The starting design was a 117-residue nanobody directed at a lipocalin/cytosolic fatty-acid binding domain-containing protein from Daphnia.

Target: MTKFEGTFTNFKNEKLDEFYSAIGIPWVARKMMTASSPTIEISKKDDKWTIKTSTLMSSTSNTFQLGEEYEETMMGGRSIKNTATVEDNKMTISSQSDRGKSQRVMEFSDDGFIMTMTHEKTDIVAVRHFKRT

Starting nanobody: QVQLQESGGGLVQAGGSLRLSCAASGSTISKYIMGWYRQAPGKQRELVAVIYGVVTLYADSVKGRFTISRDNAKNTVYLQMDSLRPEDTAVYYCNAVSIRDLYKEYWGQGTQVTVSS

The predicted pose of the binder on its target:
Amino acid sequence: MTKFEGTFTNFKNEKLDEFYSAIGIPWVARKMMTASSPTIEISKKDDKWTIKTSTLMSSTSNTFQLGEEYEETMMGGRSIKNTATVEDNKMTISSQSDRGKSQRVMEFSDDGFIMTMTHEKTDIVAVRHFKRT
Amino acid sequence: QVQLQESGGGLVQAGGSLRLSCAASGSTISKYIMGWYRQAPGKQRELVAVIYGVVTLYADSVKGRFTISRDNAKNTVYLQMDSLRPEDTAVYYCNAVSIRDLYKEYWGQGTQVTVSS
Repeated sequence: MTKFEGTFTNFKNEKLDEFYSAIGIPWVARKMMTASSPTIEISKKDDKWTIKTSTLMSSTSNTFQLGEEYEETMMGGRSIKNTATVEDNKMTISSQSDRGKSQRVMEFSDDGFIMTMTHEKTDIVAVRHFKRT
Repeated sequence: QVQLQESGGGLVQAGGSLRLSCAASGSTISKYIMGWYRQAPGKQRELVAVIYGVVTLYADSVKGRFTISRDNAKNTVYLQMDSLRPEDTAVYYCNAVSIRDLYKEYWGQGTQVTVSS
């Protein structure tokens, strides 16, 4: 049985800066974002999931039900529309904003998860590695 | 929405120091990720230093010699440049990126720094 709940800390990234650059994020912001090692806490109570993300710049918390569209508040108060699904050991968050469609696929193991990031505006695929702590 | 004005550039001997200022108006600097870039003749613009809140980050080429800081009361960001080298010669630009919308970027006009050998 896959354990999705826990606390996870980012320790390795692949093509993250290139990914952010390709979707149009300015260098000064990318420097801050890529220097951050976010901590993610995932919890579940009944049918509701909560994902709390803490970075150098902000802390956010979002509560949702699988398959049900929710609004995620991003840094600076910008909202995006997400739908989260779970299949096997994977949680997929599909996102839509005025900046386009994107997806975060989190593949879980005993050690943590690997997050694969895609965006409709680029062929670049970013990967973030998280360890369970 | 925010306007940025750099000052403090000039000619200085190698080994000397300069302090650049970036005065902001129209909005408060606490709402932005603030940075300094530089562009030498014939080279691409490069990021030098970044500040947001208490977090500061530097390019490897300036680490230990340059210090970015801010004064919220004066709505101003500074770049203290010590142990200057001829290769630091460039136009220095102040930059702000809105924390509310990371795609919105604002630039100053630039200030020339020339380091003679």

Structures and outcomes alike came from computational prediction, not measurement. Numbering is sequential along each chain, without an antibody scheme.

The nanobody sat against the target helix running from Trp27 to Ala35, covering it with CDR1, CDR2 and framework residues Tyr37 and Leu47. Its CDR3 reached the target loops around Ile25, Met75 and Arg99.

## Round 1: I33L and Y52W

Binder Ile33 in CDR1 touched target Val28, Ala29 and Met32, while Tyr52 in CDR2 touched target Met32 and Met57. Predicted affinity fell far below that of the starting design, which remained the incumbent. No reliable pose emerged, and neither replacement could be blamed individually.

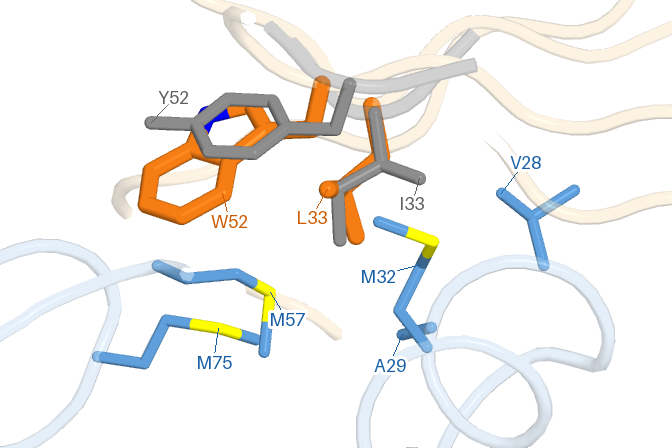
I33L and Y52W near target Val28, Met32 and Met57, with old side chains gray, new ones orange and target residues blue. These views use one predicted model apiece and draw its polar contacts as dashes; the discussion ignores those that don't recur across predictions.

## Round 2: V55T and L102V

Val55 in CDR2 lay against target Met32 and Leu56, and Leu102 in CDR3 against target Met33 and Met75. The modelled interaction gained strength, making this variant the incumbent.

Thr55 kept only Met32, while Val102 met target Ile25, Ala29 and Met33. Binder Val97 also gained target Ala29, and binder Ile99 gained target Met57. The shorter valine may have let CDR3 settle closer to the helix, though the replacements were never separated.

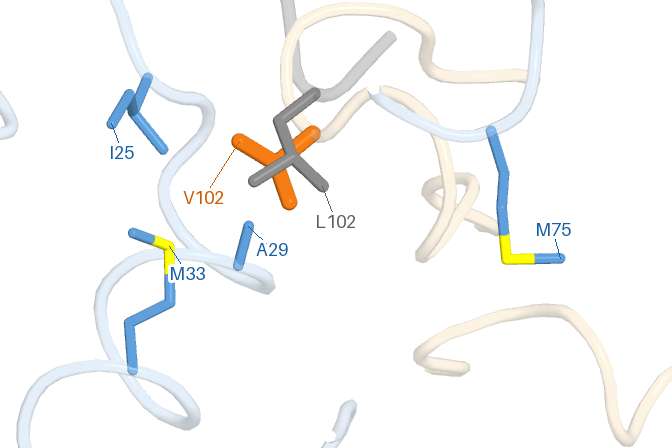
L102V among target Ile25, Ala29, Met33 and Met75.

## Round 3: R100Y and Y103W

In CDR3, Arg100 now touched target Met75. Binder Tyr103 rested on target Gly24, Ile25 and Arg99 and hydrogen-bonded to the backbone of Ile23. The pair was predicted to be highly detrimental to binding and was dropped. There was no dependable pose to show why.

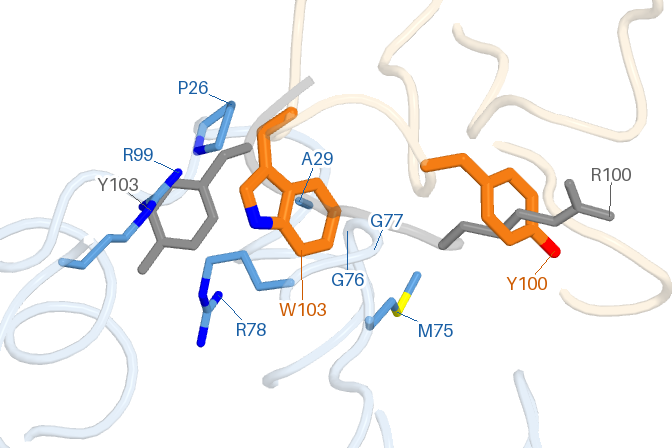
R100Y and Y103W near target Pro26, Met75 and Arg99.

## Round 4: Y103F

This replacement removed the hydroxyl from binder Tyr103, the hydrogen-bond partner of target Ile23. The variant showed far poorer predicted binding, and tyrosine stayed. Its placement was uncertain, but the result suggested that a polar group on this ring mattered.

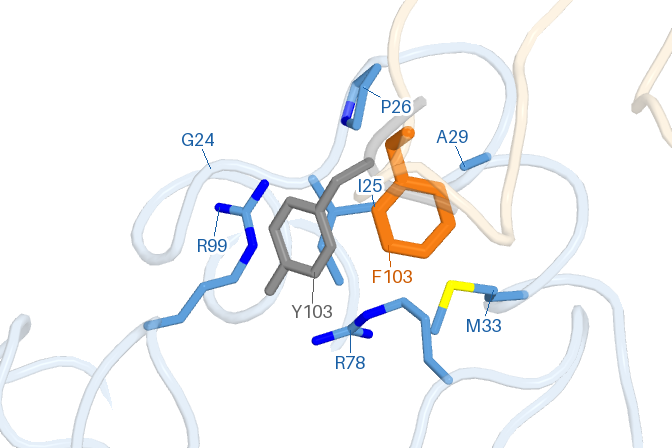
Y103F beside target Gly24, Ile25 and Arg99.

## Round 5: Y52H

Binder Tyr52 lay against target Met32 and Met57. With histidine there, the modelled complex appeared much less stable than the incumbent.

His52 still touched both methionines, but binder Val50 lost target Lys31 and binder Ile99 lost target Met57. A smaller, more polar ring was probably a poorer partner for these nonpolar side chains.

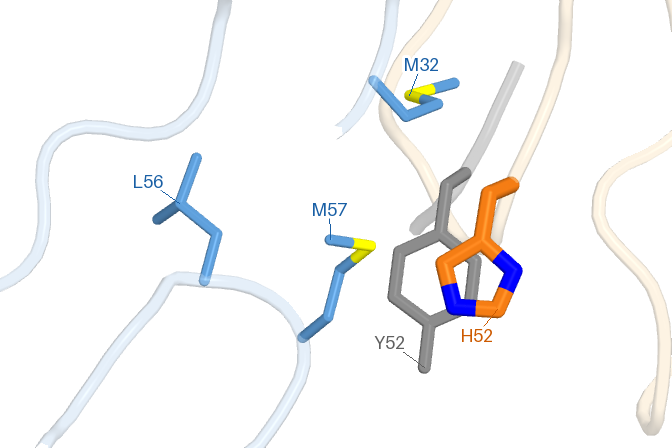
Y52H with target Met32, Leu56 and Met57.

## Round 6: Y103W

Tryptophan was next tried alone in place of binder Tyr103, against target residues 23 to 25 and Arg99. Computed affinity declined steeply from the incumbent. No trustworthy pose was found, possibly because the larger double ring did not fit between the loops.

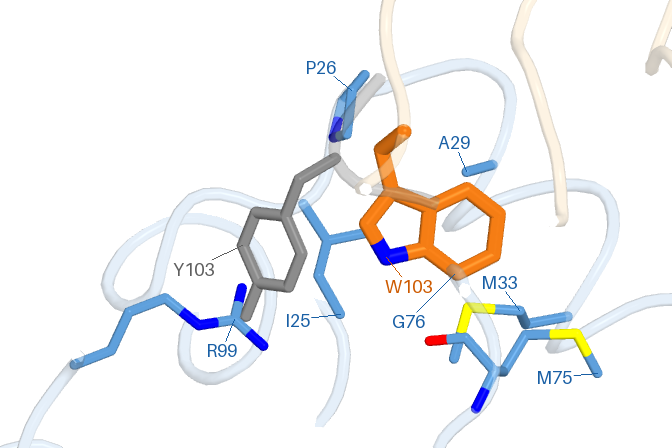
Y103W near target Ile25, Pro26, Met75 and Arg99.

## Round 7: Y52H and Y103W

These replacements changed two binder tyrosines together, one on target Met32 and Met57 and the other by target Ile25 and Arg99. The predicted interaction lost much of its strength against the incumbent and had no well-defined geometry. Neither replacement rescued the other.

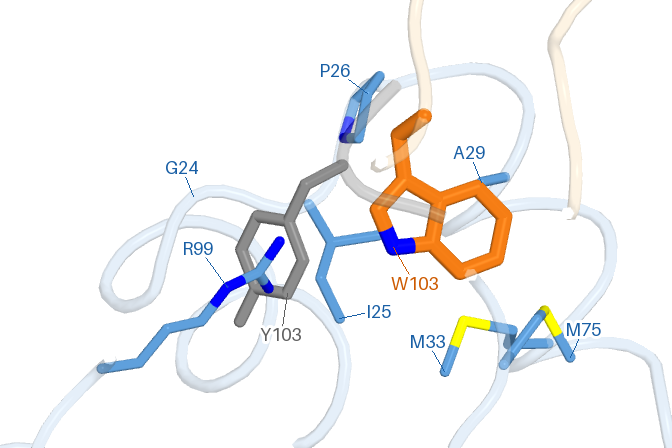
Y103W with target Gly24, Ile25, Met33 and Arg99.

## Round 8: V50T and L57P

In CDR2, Val50 covered target Val28, Lys31 and Met32, and Leu57 covered target Lys31, Met32 and Ala35. The pair was predicted to harm binding and was not kept.

Thr50 retained the same partners, but Pro57 no longer reached Ala35. Binder Thr55 gained target Leu56, while binder Ile99 lost target Met57. The cost may have come from burying a hydroxyl, from proline's short reach and constrained backbone, or both.

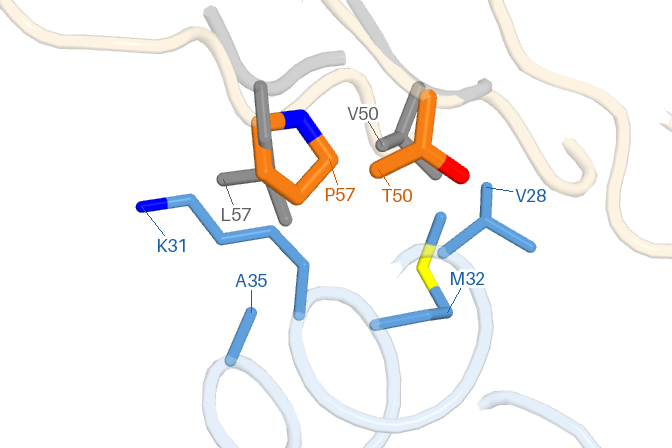
V50T and L57P along target Val28, Lys31, Met32 and Ala35.

## Round 9: V97L and Y103F

Val97 in CDR3 touched target Pro26, Val28 and Ala29, and binder Tyr103 still bonded to target Ile23. Carrying both replacements, the computed complex looked far less stable than the incumbent.

The pose shifted. Leu97 kept only Val28, Phe103 lacked the hydrogen bond, and framework Tyr37 lost both its contact with target Trp27 and its bond to the Val28 backbone. Y103F had been damaging alone, so leucine's share was unclear.

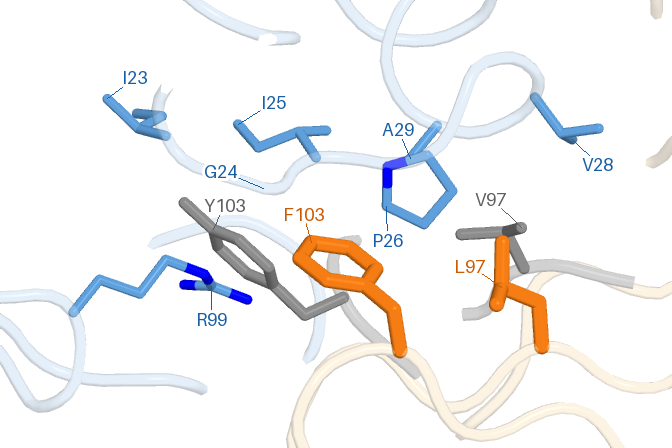
V97L and Y103F near target Ile23, Pro26, Val28 and Arg99.

## Round 10: R100Y

Binder Arg100 leaned on target Met75 without forming a salt bridge. The tyrosine variant showed better predicted binding and became the incumbent.

Tyr100 touched the same methionine, so the contacts alone did not explain the gain, although an aromatic ring plausibly suited it better than a charged group. Together with round 6, this pointed to Y103W as the problem in round 3.

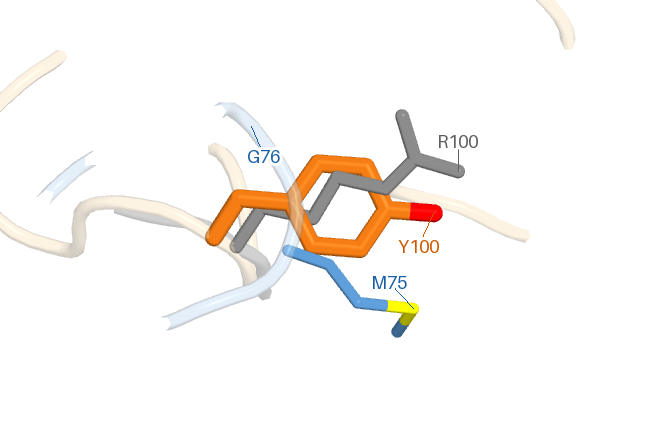
R100Y beside target Met75 and Gly76.

## Round 11: M34F

Met34 in CDR1 only grazed target Val28. Predicted affinity improved, and the replacement joined the incumbent.

Phe34 was just as peripheral, and binder Val97 lost target Ala29, so the interface offered no explanation. This position usually faces the nanobody core, where phenylalanine may have steadied CDR1.

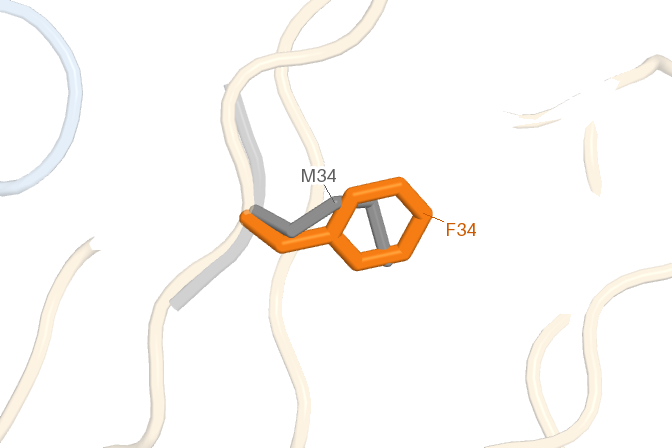
M34F, with no target residue close enough to be drawn.

## Round 12: V50Q and N95S

Binder Val50 sat on target Val28, Lys31 and Met32, whereas Asn95 in CDR3 hardly reached Val28. The modelled interaction was much weaker than the incumbent's.

Gln50 traded its packing for a hydrogen bond to the Val28 backbone, while binder Tyr37 lost its own bond there and binder Leu47 lost contact with Val28. The longer, polar glutamine probably disturbed this patch, though N95S could have contributed.

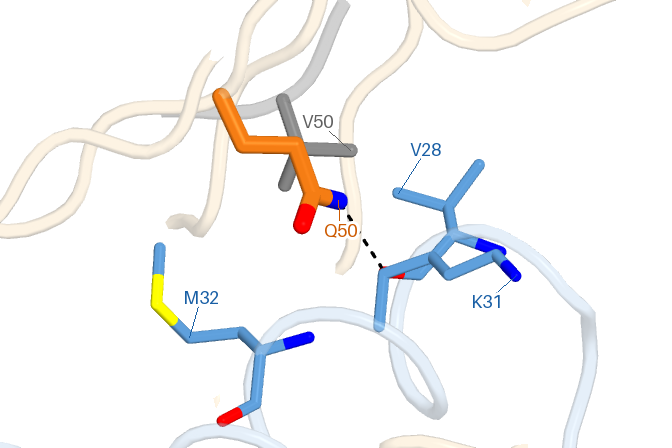
V50Q against target Val28, Lys31 and Met32.

## Round 13: Y52I

Isoleucine replaced the binder ring that touched target Met32 and Met57. It was predicted to be severely detrimental to binding and was discarded. The nanobody could not be placed reliably. Taken with Y52H, this suggested a need for a broad aromatic face, beyond hydrophobicity alone.

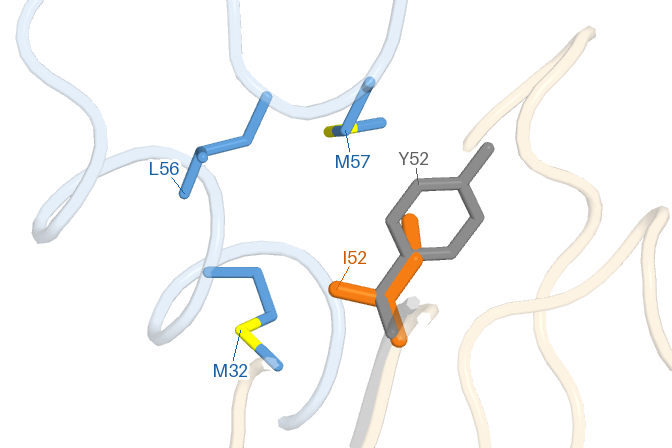
Y52I near target Met32, Leu56 and Met57.

## Round 14: Y103W and E105Y

Binder Tyr103 now touched target Gly24, Ile25 and Arg99 without the Ile23 bond, and Glu105 in CDR3 touched target Pro26. The variant showed far poorer computed binding than the incumbent, with no convincing pose. Since Y103W did this alone, little was learned about E105Y.

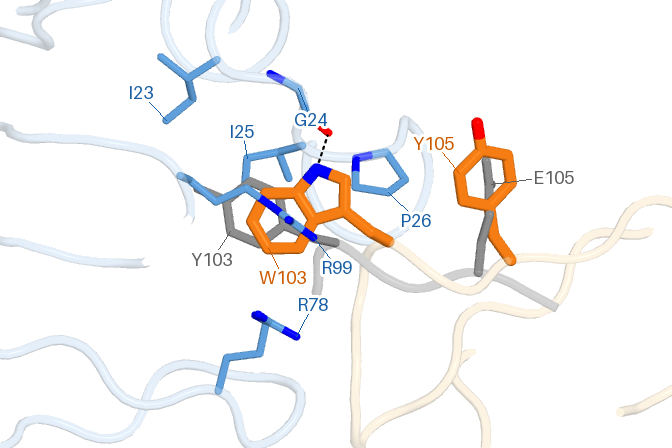
Y103W and E105Y near target Ile25, Pro26 and Arg99.

## Round 15: I33Y and I51L

Binder Ile33 rested on target Val28, Ala29 and Met32, while Ile51 in CDR2 merely brushed Met32. The predicted complex appeared far less stable than the incumbent, and its arrangement was uncertain. Tyrosine may have been too bulky against the helix, but it was never tested alone.

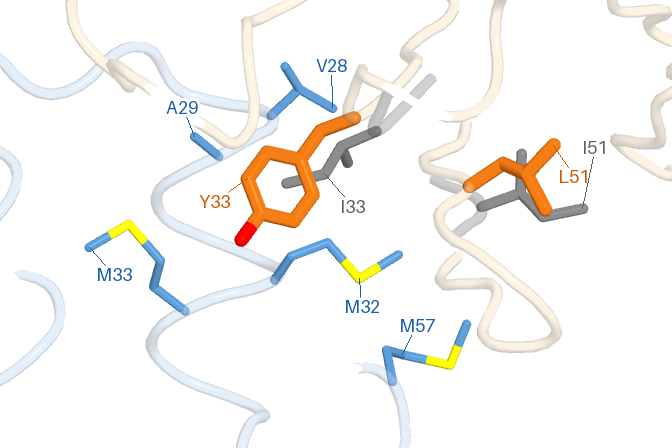
I33Y and I51L with target Val28, Ala29 and Met32.

## Round 16: E105S

Binder Glu105 had target Pro26 as its only partner. With serine, expected affinity dropped sharply, so glutamate stayed.

Ser105 still touched Pro26. Binder Val97 and Val102 gained target Ala29, but binder Leu47, Val50 and Ile99 lost target Val28, Lys31 and Met57, respectively. The longer glutamate may have helped seat the whole interface, since its own contact did not explain the result.

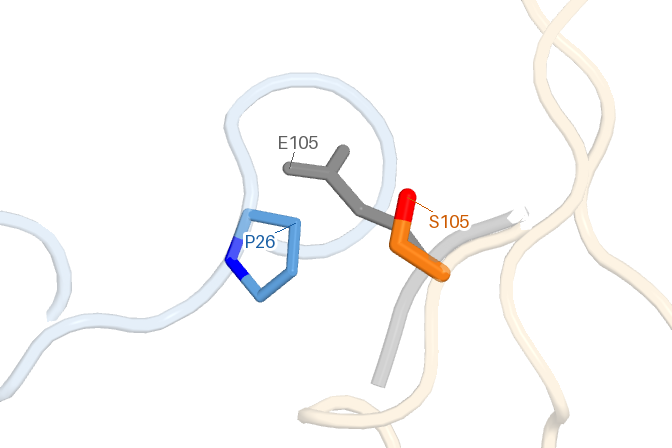
E105S beside target Pro26.

## Round 17: I51T and Y103H

Binder Ile51 made marginal contact with target Met32, and binder Tyr103 lay on target Gly24, Ile25 and Arg99. The modelled interaction kept about the strength of the incumbent, which was retained.

Thr51 stayed marginal. His103 kept tyrosine's partners and hydrogen-bonded to the target Ile23 backbone. A single ring with a polar group seemed to be the requirement, which would also account for phenylalanine and tryptophan faring badly.

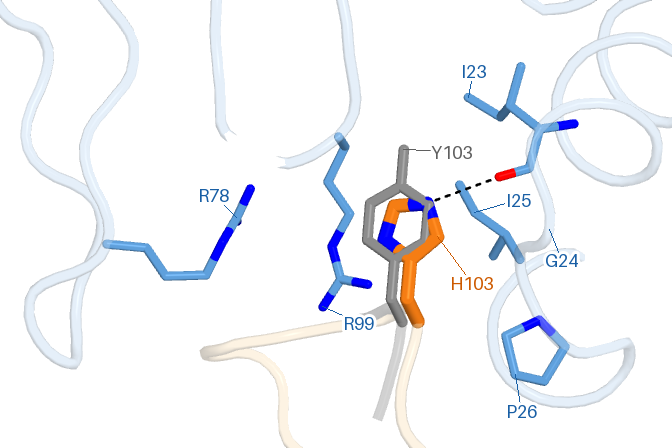
Y103H among target Ile23, Gly24, Ile25 and Arg99.

## Round 18: Y100L and D101E

Binder Tyr100 touched target Met75, while binder Asp101 touched target Arg78 and formed a salt bridge with target Arg99. The pair was predicted to impair binding greatly and was rejected.

Leu100 moved to target Gly76 and Gly77, Glu101 had no consistent partner, and binder Ile33 lost target Met32. Losing the salt bridge despite keeping the charge was a likely cost, though neither replacement was isolated.

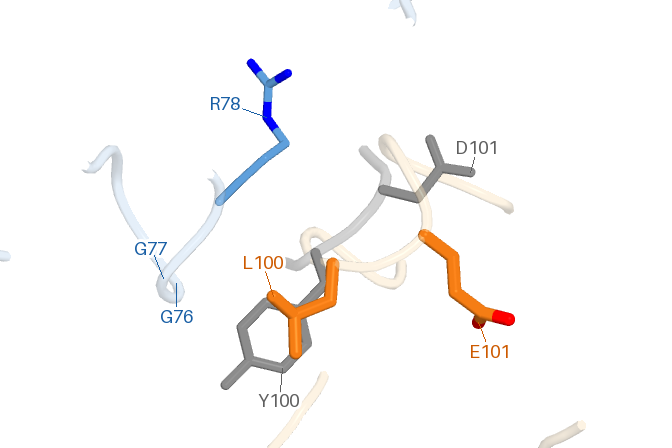
Y100L and D101E near target Gly76, Gly77 and Arg78, with the old binder laid onto the new pose.

## The best design and what the target wants

The best design carried M34F, V55T, R100Y and L102V, and its predicted binding was far better than at the start, with a confidently modelled interface.

Final nanobody: QVQLQESGGGLVQAGGSLRLSCAASGSTISKYIFGWYRQAPGKQRELVAVIYGVTTLYADSVKGRFTISRDNAKNTVYLQMDSLRPEDTAVYYCNAVSIYDVYKEYWGQGTQVTVSS

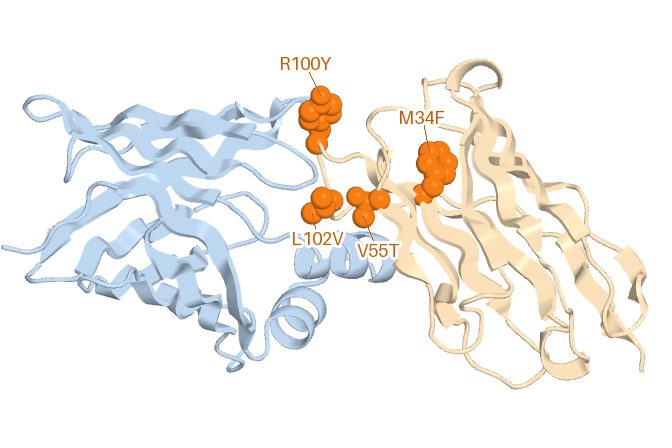
The whole final complex, with the target pale blue, the binder pale orange and side chains that differ from the start as orange spheres.

The predictions favored a close-fitting, mostly nonpolar surface around target Val28 and Met32. Binder Ile33, Leu47, Val50, Leu57 and Val97 supplied it, with Tyr37 bonding to the helix backbone and Tyr52 offering a broad ring to target Met32 and Met57.

Against the target loops, they favored binder Tyr100 on target Met75, binder Asp101 paired with target Arg99, and glutamate over serine at binder position 105. Position 103 suited tyrosine, and apparently histidine too. The binder also benefited from Phe34, probably indirectly, and from Thr55 and Val102 as a pair.

The clearest replacements to avoid, each predicted to be harmful alone, were histidine or isoleucine at 52, phenylalanine or tryptophan at 103, and serine at 105. Polar residues at 50, proline at 57, leucine or tyrosine at 33 and glutamate at 101 also looked unfavorable, but that evidence came only from paired replacements.